Changing an antibody Fv against an excisionase-family DNA-binding domain

The starting design is an Fv that sits across an excisionase-family DNA-binding domain from Alkaliphilus, mostly through its heavy-chain loops. Every structure and binding verdict here is computed, and none has been checked by experiment.

Target: MEPAALLLLNEVMKEIKEVKRGLVEILERPIDVQVASDDEGVFTSKEAAAYLGIGLNSFYELCNRKDFPSFKVGTKIIVPKRKLKDWIEKQTKKERSK

Starting design: VH: QVQLVQSGAEVKKPGASVKVSCKASGYSFLLSNIHWVRQAPGQGLEWMGYINPLLGVTEYNQKFKDRVTMTRDTSTSTVYMELSSLRSEDTAVYYCARSYVQVLAIRYWGQGTLVTVSS VL: DVVMTQSPLSLPVTLGQPASISCRSSQSLLDSDGDTQLHWFQQRPGQSPRRLIYKLSNRSSGVPDRFSGSGSGTDFTLKISRVEAEDVGVYYCSQQSLDSSTFGGGTKVEIK

In silico complex, binder last:
Amino acid sequence: MEPAALLLLNEVMKEIKEVKRGLVEILERPIDVQVASDDEGVFTSKEAAAYLGIGLNSFYELCNRKDFPSFKVGTKIIVPKRKLKDWIEKQTKKERSK
Amino acid sequence: QVQLVQSGAEVKKPGASVKVSCKASGYSFLLSNIHWVRQAPGQGLEWMGYINPLLGVTEYNQKFKDRVTMTRDTSTSTVYMELSSLRSEDTAVYYCARSYVQVLAIRYWGQGTLVTVSS
Amino acid sequence: DVVMTQSPLSLPVTLGQPASISCRSSQSLLDSDGDTQLHWFQQRPGQSPRRLIYKLSNRSSGVPDRFSGSGSGTDFTLKISRVEAEDVGVYYCSQQSLDSSTFGGGTKVEIK
């Protein structure tokens, strides 16, 4: 791939990310721009905490809940992206049914 | 439109507690962090903390952590901020403010609640 | 703790002239996503604050293009290209993170 084409691709990807961020601000909800393997990946602890909108220490306390989909891999905690999104949907439905 | 509606003004004596409510409109309540920010007369804005209503998780400014408690009632889309052991320097307008969990930046503000602490 | 320092504390301006407000943070506000978590709020007399600029340079909806934010690292600037009467008020910079938020001391803009 030519160097000029790589630079253009990088600029396009940057523009797409900025549009997504702007849409989240306007729509006030998560925008899921489909990336082929996104739902099959994992969040790190920091990424999962940010996705939930909570601090890292509060995230670690959340990991002690039996229903929360965190897993230890060595000394690190990971959260499967699909499982976290499903868990949030379940918590949202539970809170709305009260 | 998105609104945050706060409870009315309060007058308290030193040593008492105050509990201010903030009702958020719309389904985005559970996708938001609700912040509390106070402003003493003629002074600037001072962040007190936030609550994540979905999870009930809080983060407090260390200055207030021993005296502030934030709670929520998801059935009424309402958050509460309780400040205990009130002093005259706690006299301020108390604002609730909302940010979406994935954006972080505060976007919407309540109308403010004046709390006056006098002997 | 992140300390936010604004200058000047008071900024008398002539209508139609530019105004510039400085903000400095005690540490970098760049997050891991490449966003700078520096925001600007305006509080008109007798009103609640409103957001003007988020993430360094993005104007909120309904904010006139005479407002612009810039900066890098720990030094930030809010500019008003041509001050109008409705711009009177106090302007606050703020850092906001999942662990804490901090406001600057404010800059009072007045028409002289």

Binder residues carry HC (heavy chain) or LC (light chain), and unprefixed residues are the target's. Numbering is sequential along each chain, with no antibody scheme applied.

HC N33 and HC N52 hydrogen bond to the backbone of G53 and L52. Next to them, HC L55 lies against I54 and W87, while HC L30 and HC L54 cover the helix around Q91 to E95. On the other side, HC R98, HC R107 and LC R51 form salt bridges with the acidic patch at E25 and E28. Each mutant is compared with the parent, meaning the best design so far.

1. Carrying HC L54V, HC T58S and HC V101T, the binder is probably weaker than the parent. No reliable pose emerges. Valine may fall short of Q91 and E95, where HC L54 rests, and HC V101T puts a hydroxyl into a nonpolar contact with G53. HC T58 only grazes S58, but none of the three can be singled out.

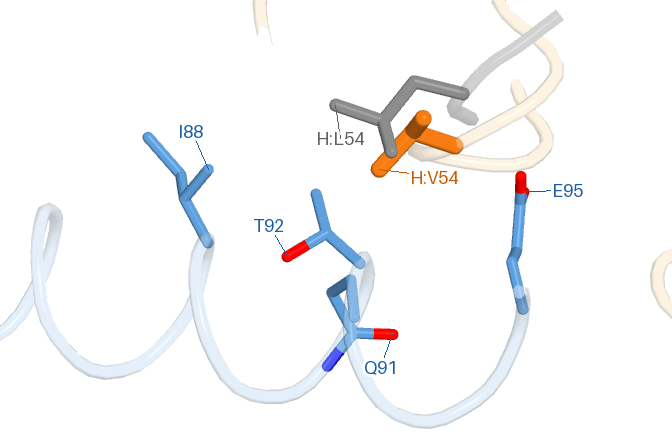
HC L54V near target I88, Q91, T92 and E95, with the old side chain gray, the new one orange and target residues blue. Throughout, dashed lines are the polar contacts of just the one model drawn; the description keeps to bonds found in a majority of the models.

2. Once HC Y100N is introduced, the binder is predicted to become weaker. The tyrosine lies against E28, whereas asparagine just brushes E28 and R29, and the backbone hydrogen bond from HC Y27 to R96 disappears. The ring's broad surface seems to matter.

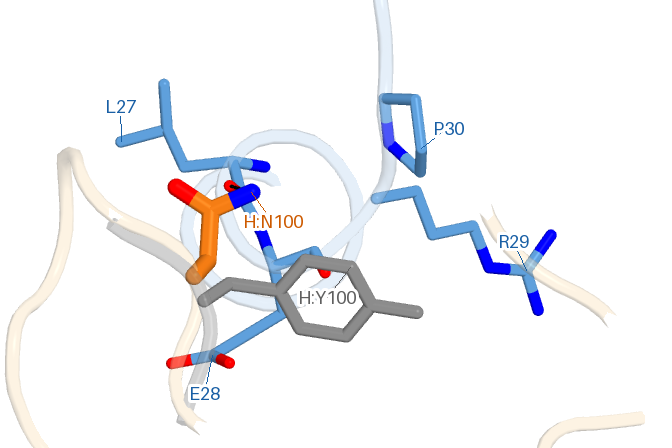
HC Y100N with target L27, E28, R29 and P30.

3. Once HC L55H is in the sequence, expected affinity is much lower. Leucine sits against I54 and W87, and with histidine the complex cannot be placed confidently. A flat, polar ring probably suits this hydrophobic patch poorly.

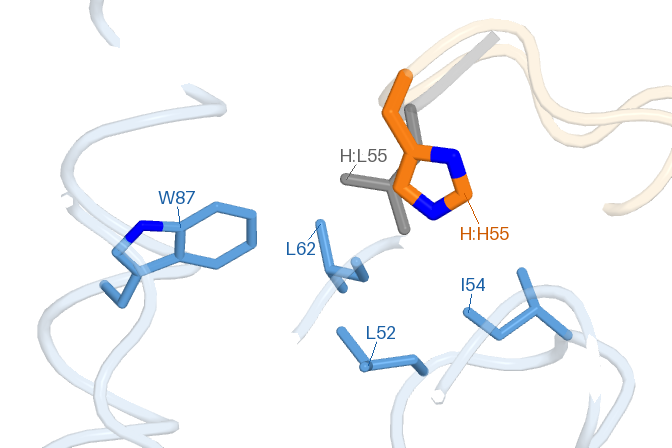
HC L55H laid onto the parent's pose, with target L52, I54, L62 and W87.

4. For HC L30F, HC Q102L and HC R107K together, the predicted effect on binding is unfavorable. The pose is uncertain, so only the old contacts offer clues. Phenylalanine adds bulk against T92 and E95, leucine removes an amide beside Y51, and lysine may not reproduce arginine's bonding to E25 and E28.

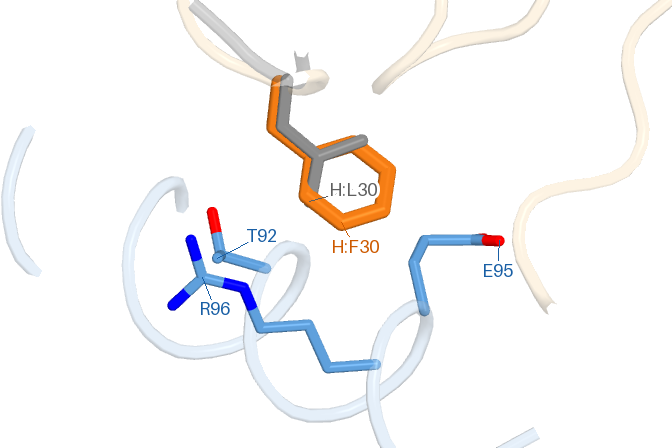
HC L30F with target T92, E95 and R96.

5. Combining HC L30E, HC Y50S and HC Y100N likely makes the binder far looser than the parent. There is no dependable pose. HC Y100N already hurts alone, HC L30E brings a negative charge toward E95, and HC Y50S removes a ring that skims G53 to G55. Either added change could deepen the loss.

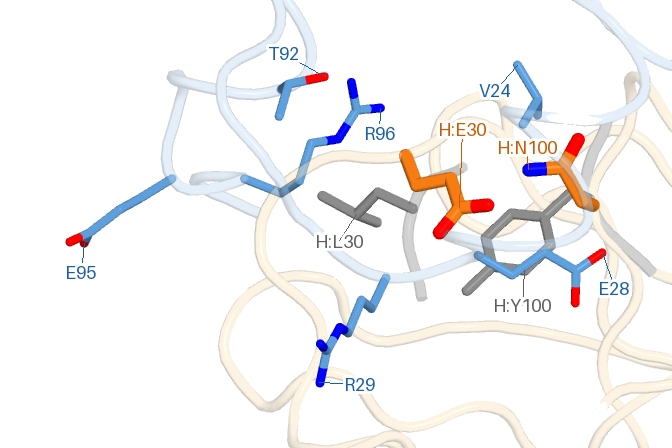
HC Y100N and HC L30E with target V24, E28, R29, T92, E95 and R96.

6. If HC G56N is made, binding is probably improved, and this mutant becomes the parent. Neither residue touches the target consistently, and the newly close pairing of HC R72 with K98 is between like charges, so the contacts don't explain the gain. An effect on the shape of CDR-H2 is one guess.

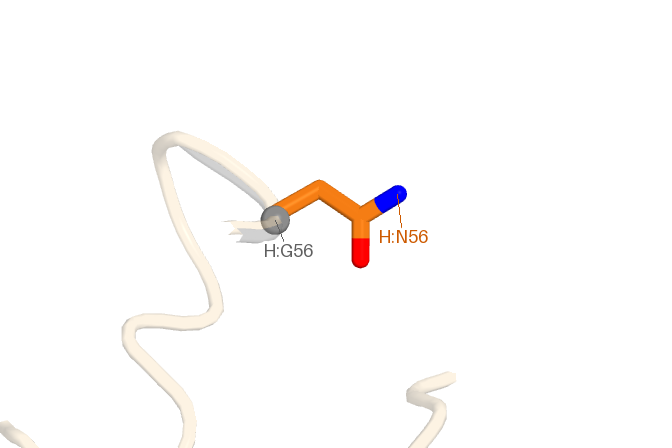
HC G56N, with no target residue close enough to draw.

7. Carrying HC L54H, HC Q102A and HC R107K, the binder is probably much weaker than the parent. No convincing pose is found. The old side chains meet Q91 and T92, P30 and Y51, and E25 and E28, respectively. This is another loss involving HC L54 and HC R107K, though neither is tested alone.

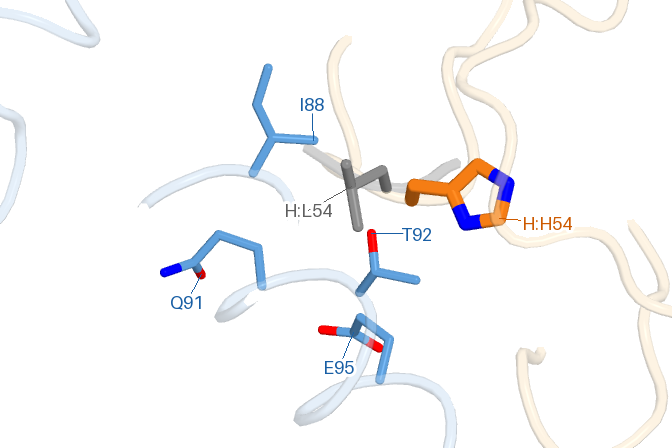
HC L54H laid onto the parent's pose, with target I88, Q91, T92 and E95.

8. Once HC V57I and LC D33N are introduced, the modelled binder becomes tighter, and both are carried forward. In this parent the valine reaches only I54, while isoleucine's extra carbon also reaches S58. LC 33 has no lasting contact either way. Better packing is plausible, but removing the charge could also contribute.

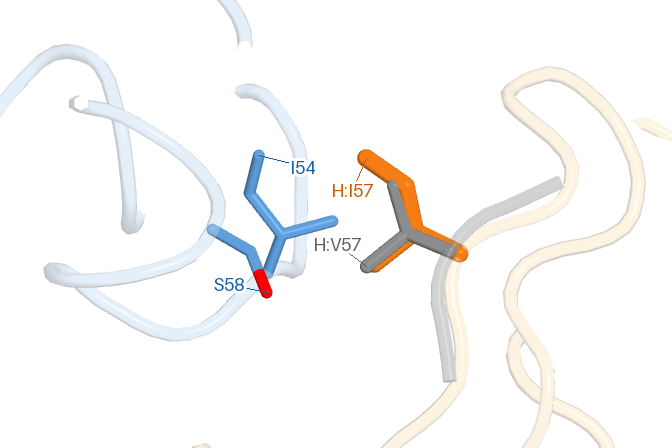
HC V57I with target I54 and S58.

9. Once HC Q102G and HC R107D are in the sequence, predicted affinity is about unchanged, so the parent stays. Glycine gives up packing and a backbone hydrogen bond at Y51, and HC I57 loses S58. HC R107 by now only grazes E28, which may be why reversing its charge is tolerated. The contacts don't show what offsets the losses.

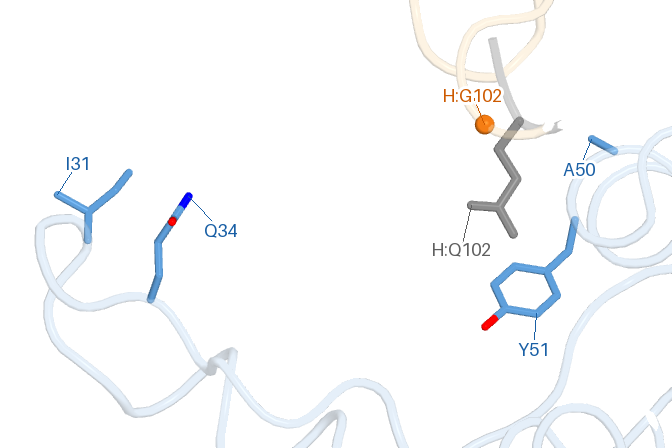
HC Q102G with target I31, Q34, A50 and Y51.

10. For HC V103I, HC R107D and LC S101T, the computed effect on binding is favorable, and all three enter the parent. The pose shifts: HC 103 moves from E28 to P30, D32 and V33, while HC D107 and LC T101 make no stable contact. HC S28 and HC L31 now meet E25, and HC S28 gains a backbone hydrogen bond with E28. LC R51 and LC Y54 let go of E28, and HC L55 of L52. The new seating may matter more than any one side chain.

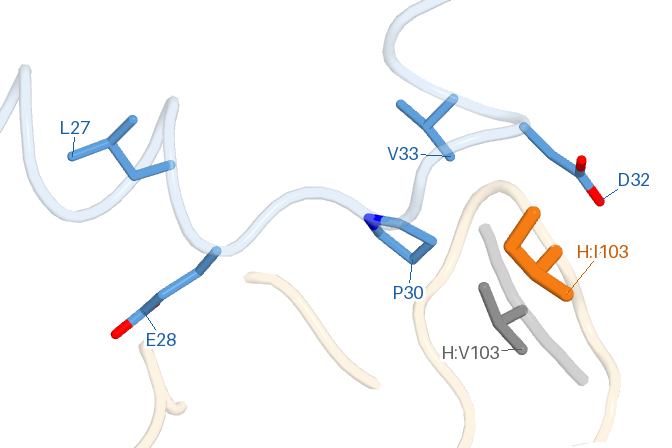
HC V103I with target L27, E28, P30, D32 and V33.

11. LC Q96S likely makes the binder neither tighter nor looser, and is not kept. Neither side chain engages the target steadily, so there is little to gain or lose.

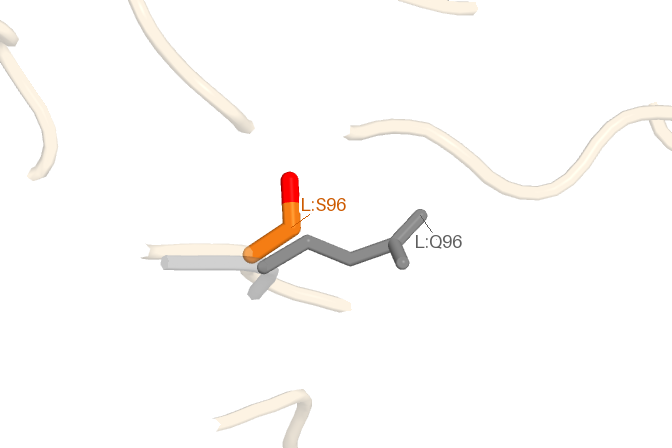
LC Q96S, with no target residue within drawing range.

12. If HC N33D, HC I57V and HC S99N are made, binding is probably severely compromised. The pose becomes unreliable. Aspartate lacks the amide NH2 that HC N33 presumably donates to the G53 backbone, making it a natural suspect. However, HC I57V also shortens the side chain on I54 and S58, and HC S99N could act indirectly.

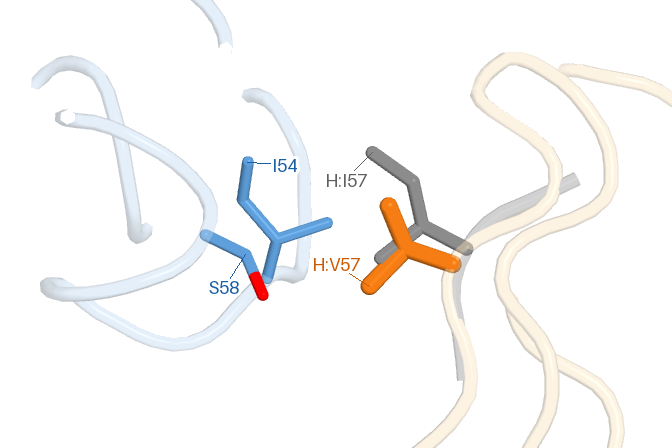
HC I57V with target I54 and S58.

13. Carrying HC I103V, the binder is probably no different from the parent, which keeps its isoleucine. Valine holds P30 but loses D32 and V33. Those extra contacts appear dispensable, which argues against crediting isoleucine alone for mutant 10.

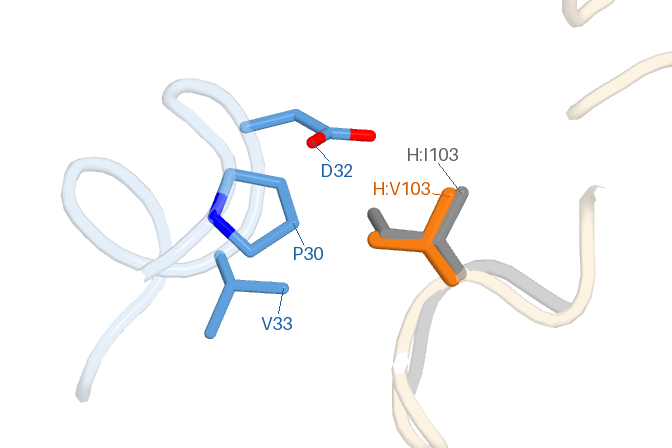
HC I103V with target P30, D32 and V33.

14. Once HC S32N, HC I34S and HC L104P are introduced, the predicted binder is neither tighter nor weaker, and the parent stands. HC N32 brushes E28, HC 34 stays off the target, and proline drops a faint contact with A50 and G53. HC L55 picks up L52 and LC L98 picks up G53, with no evident net benefit.

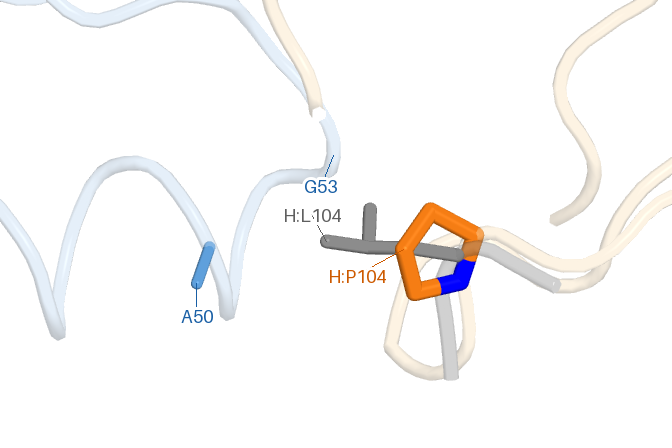
HC L104P with target A50 and G53.

15. Once HC N33T is in the sequence, computed affinity is far lower. Threonine hardly reaches G53, and the hydrogen bond to its backbone is gone. The pose shifts, taking HC S28 and HC L31 off E25 and breaking the HC S28 backbone bond with E28. New contacts with R96, L52 and G53 don't compensate. Asparagine's longer reach seems to anchor the arrangement.

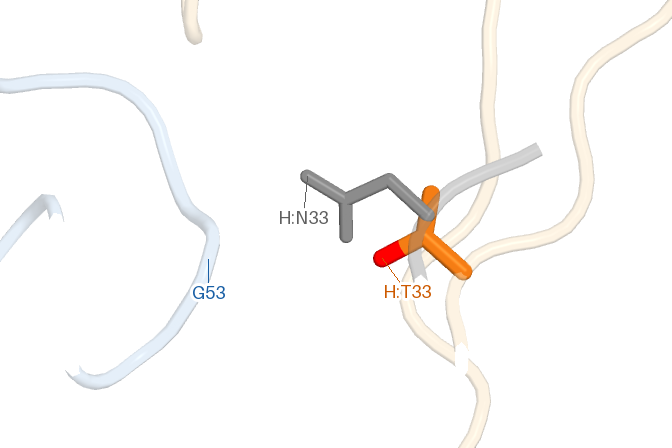
HC N33T with target G53.

16. For LC L98N, the predicted effect on binding is essentially nil, and it is not adopted. Leucine covers A49, A50 and I54, while asparagine meets G53 and I54 and hydrogen bonds to the I54 backbone. The polar bond may repay the lost hydrophobic surface.

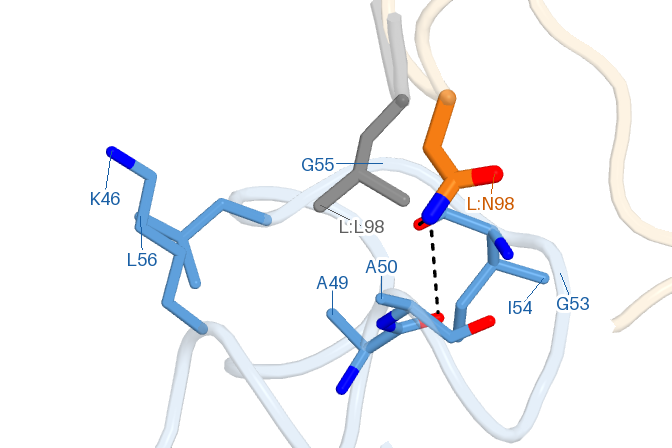
LC L98N with target K46, A49, A50, G53, I54, G55 and L56.

17. HC S28L with HC L55F likely makes the binder much looser than the parent. No trustworthy pose results. Leucine cannot replace the serine hydroxyl's hydrogen bond to E28, and phenylalanine may crowd I54 and W87. That would fit HC L55H, another ring, but the two changes here aren't separated.

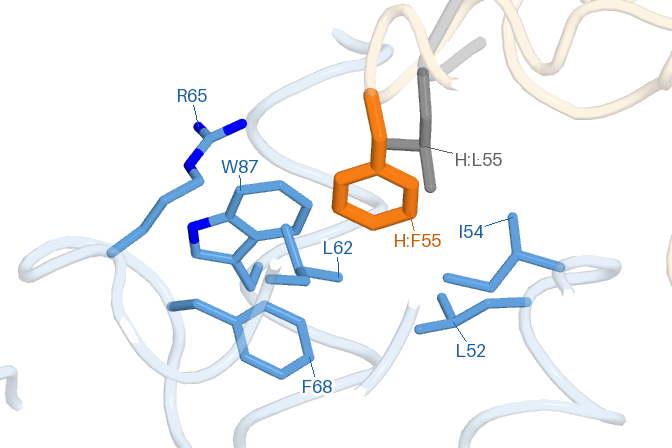
HC L55F with target L52, I54, L62, R65, F68 and W87.

18. If LC K55I is made, binding is probably badly compromised. The lysine's salt bridge to D32 is lost, and isoleucine ends up against R21 in a shifted pose. HC S28 and HC L31 leave E25, and HC Y100 trades V33 for V24. HC R98 pairs with E28 and HC L55 regains L52, without rescuing it. The lysine's charge appears to hold the parent's orientation.

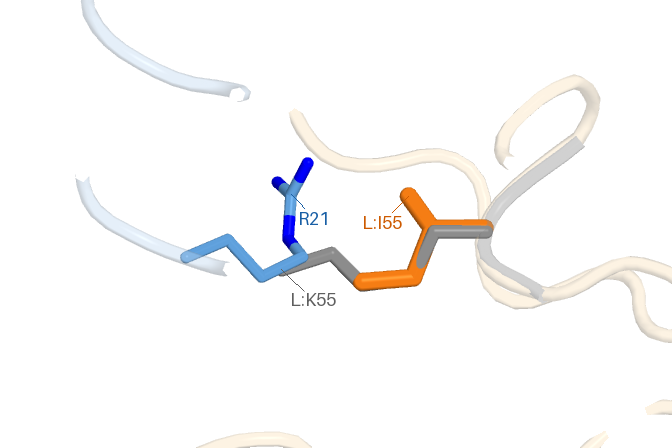
LC K55I near target R21, with the parent binder laid onto the mutant's pose.

The best design is mutant 10, which carries HC G56N, HC V57I, HC V103I, HC R107D, LC D33N and LC S101T. It has a confident modelled interface and is predicted to bind far better than the start.

Final design: VH: QVQLVQSGAEVKKPGASVKVSCKASGYSFLLSNIHWVRQAPGQGLEWMGYINPLLNITEYNQKFKDRVTMTRDTSTSTVYMELSSLRSEDTAVYYCARSYVQILAIDYWGQGTLVTVSS VL: DVVMTQSPLSLPVTLGQPASISCRSSQSLLDSNGDTQLHWFQQRPGQSPRRLIYKLSNRSSGVPDRFSGSGSGTDFTLKISRVEAEDVGVYYCSQQSLDSTTFGGGTKVEIK

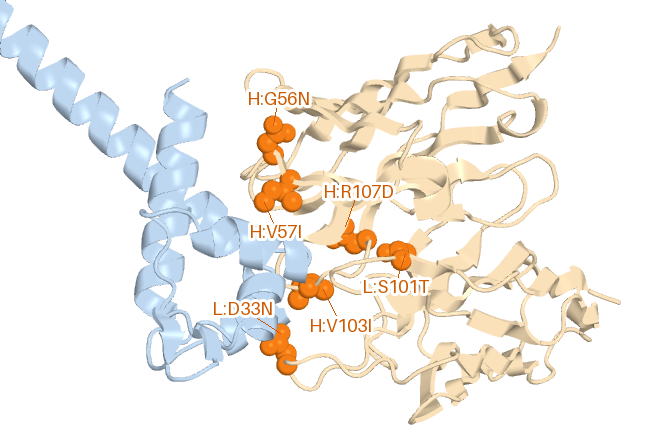
The final complex, with the target pale blue, the binder pale orange and side chains that differ from the start as orange spheres.

For this target, the predictions most clearly favor asparagine at HC 33 for the G53 backbone, leucine at HC 55 against I54 and W87, and a positive LC K55 opposite D32. They also favor tyrosine over asparagine at HC 100, which finally lies on R29, P30 and V33, and asparagine over glycine at HC 56, for reasons that remain unclear.

With less certainty, since these changes come in groups, they favor isoleucine at HC 57 over I54 and S58, leucines at HC 30 and HC 54 on the T92 helix, and a small hydrogen-bonding serine at HC 28 beside E25 and E28. HC 103 accepts valine or isoleucine, LC 98 accepts leucine or asparagine, and the acidic patch does not appear to need HC R107.

The predictions argue against rings at HC 55, a shorter or acidic side chain at HC 33, a small polar one at HC 100, and swapping the charge at LC 55 for a hydrophobic group.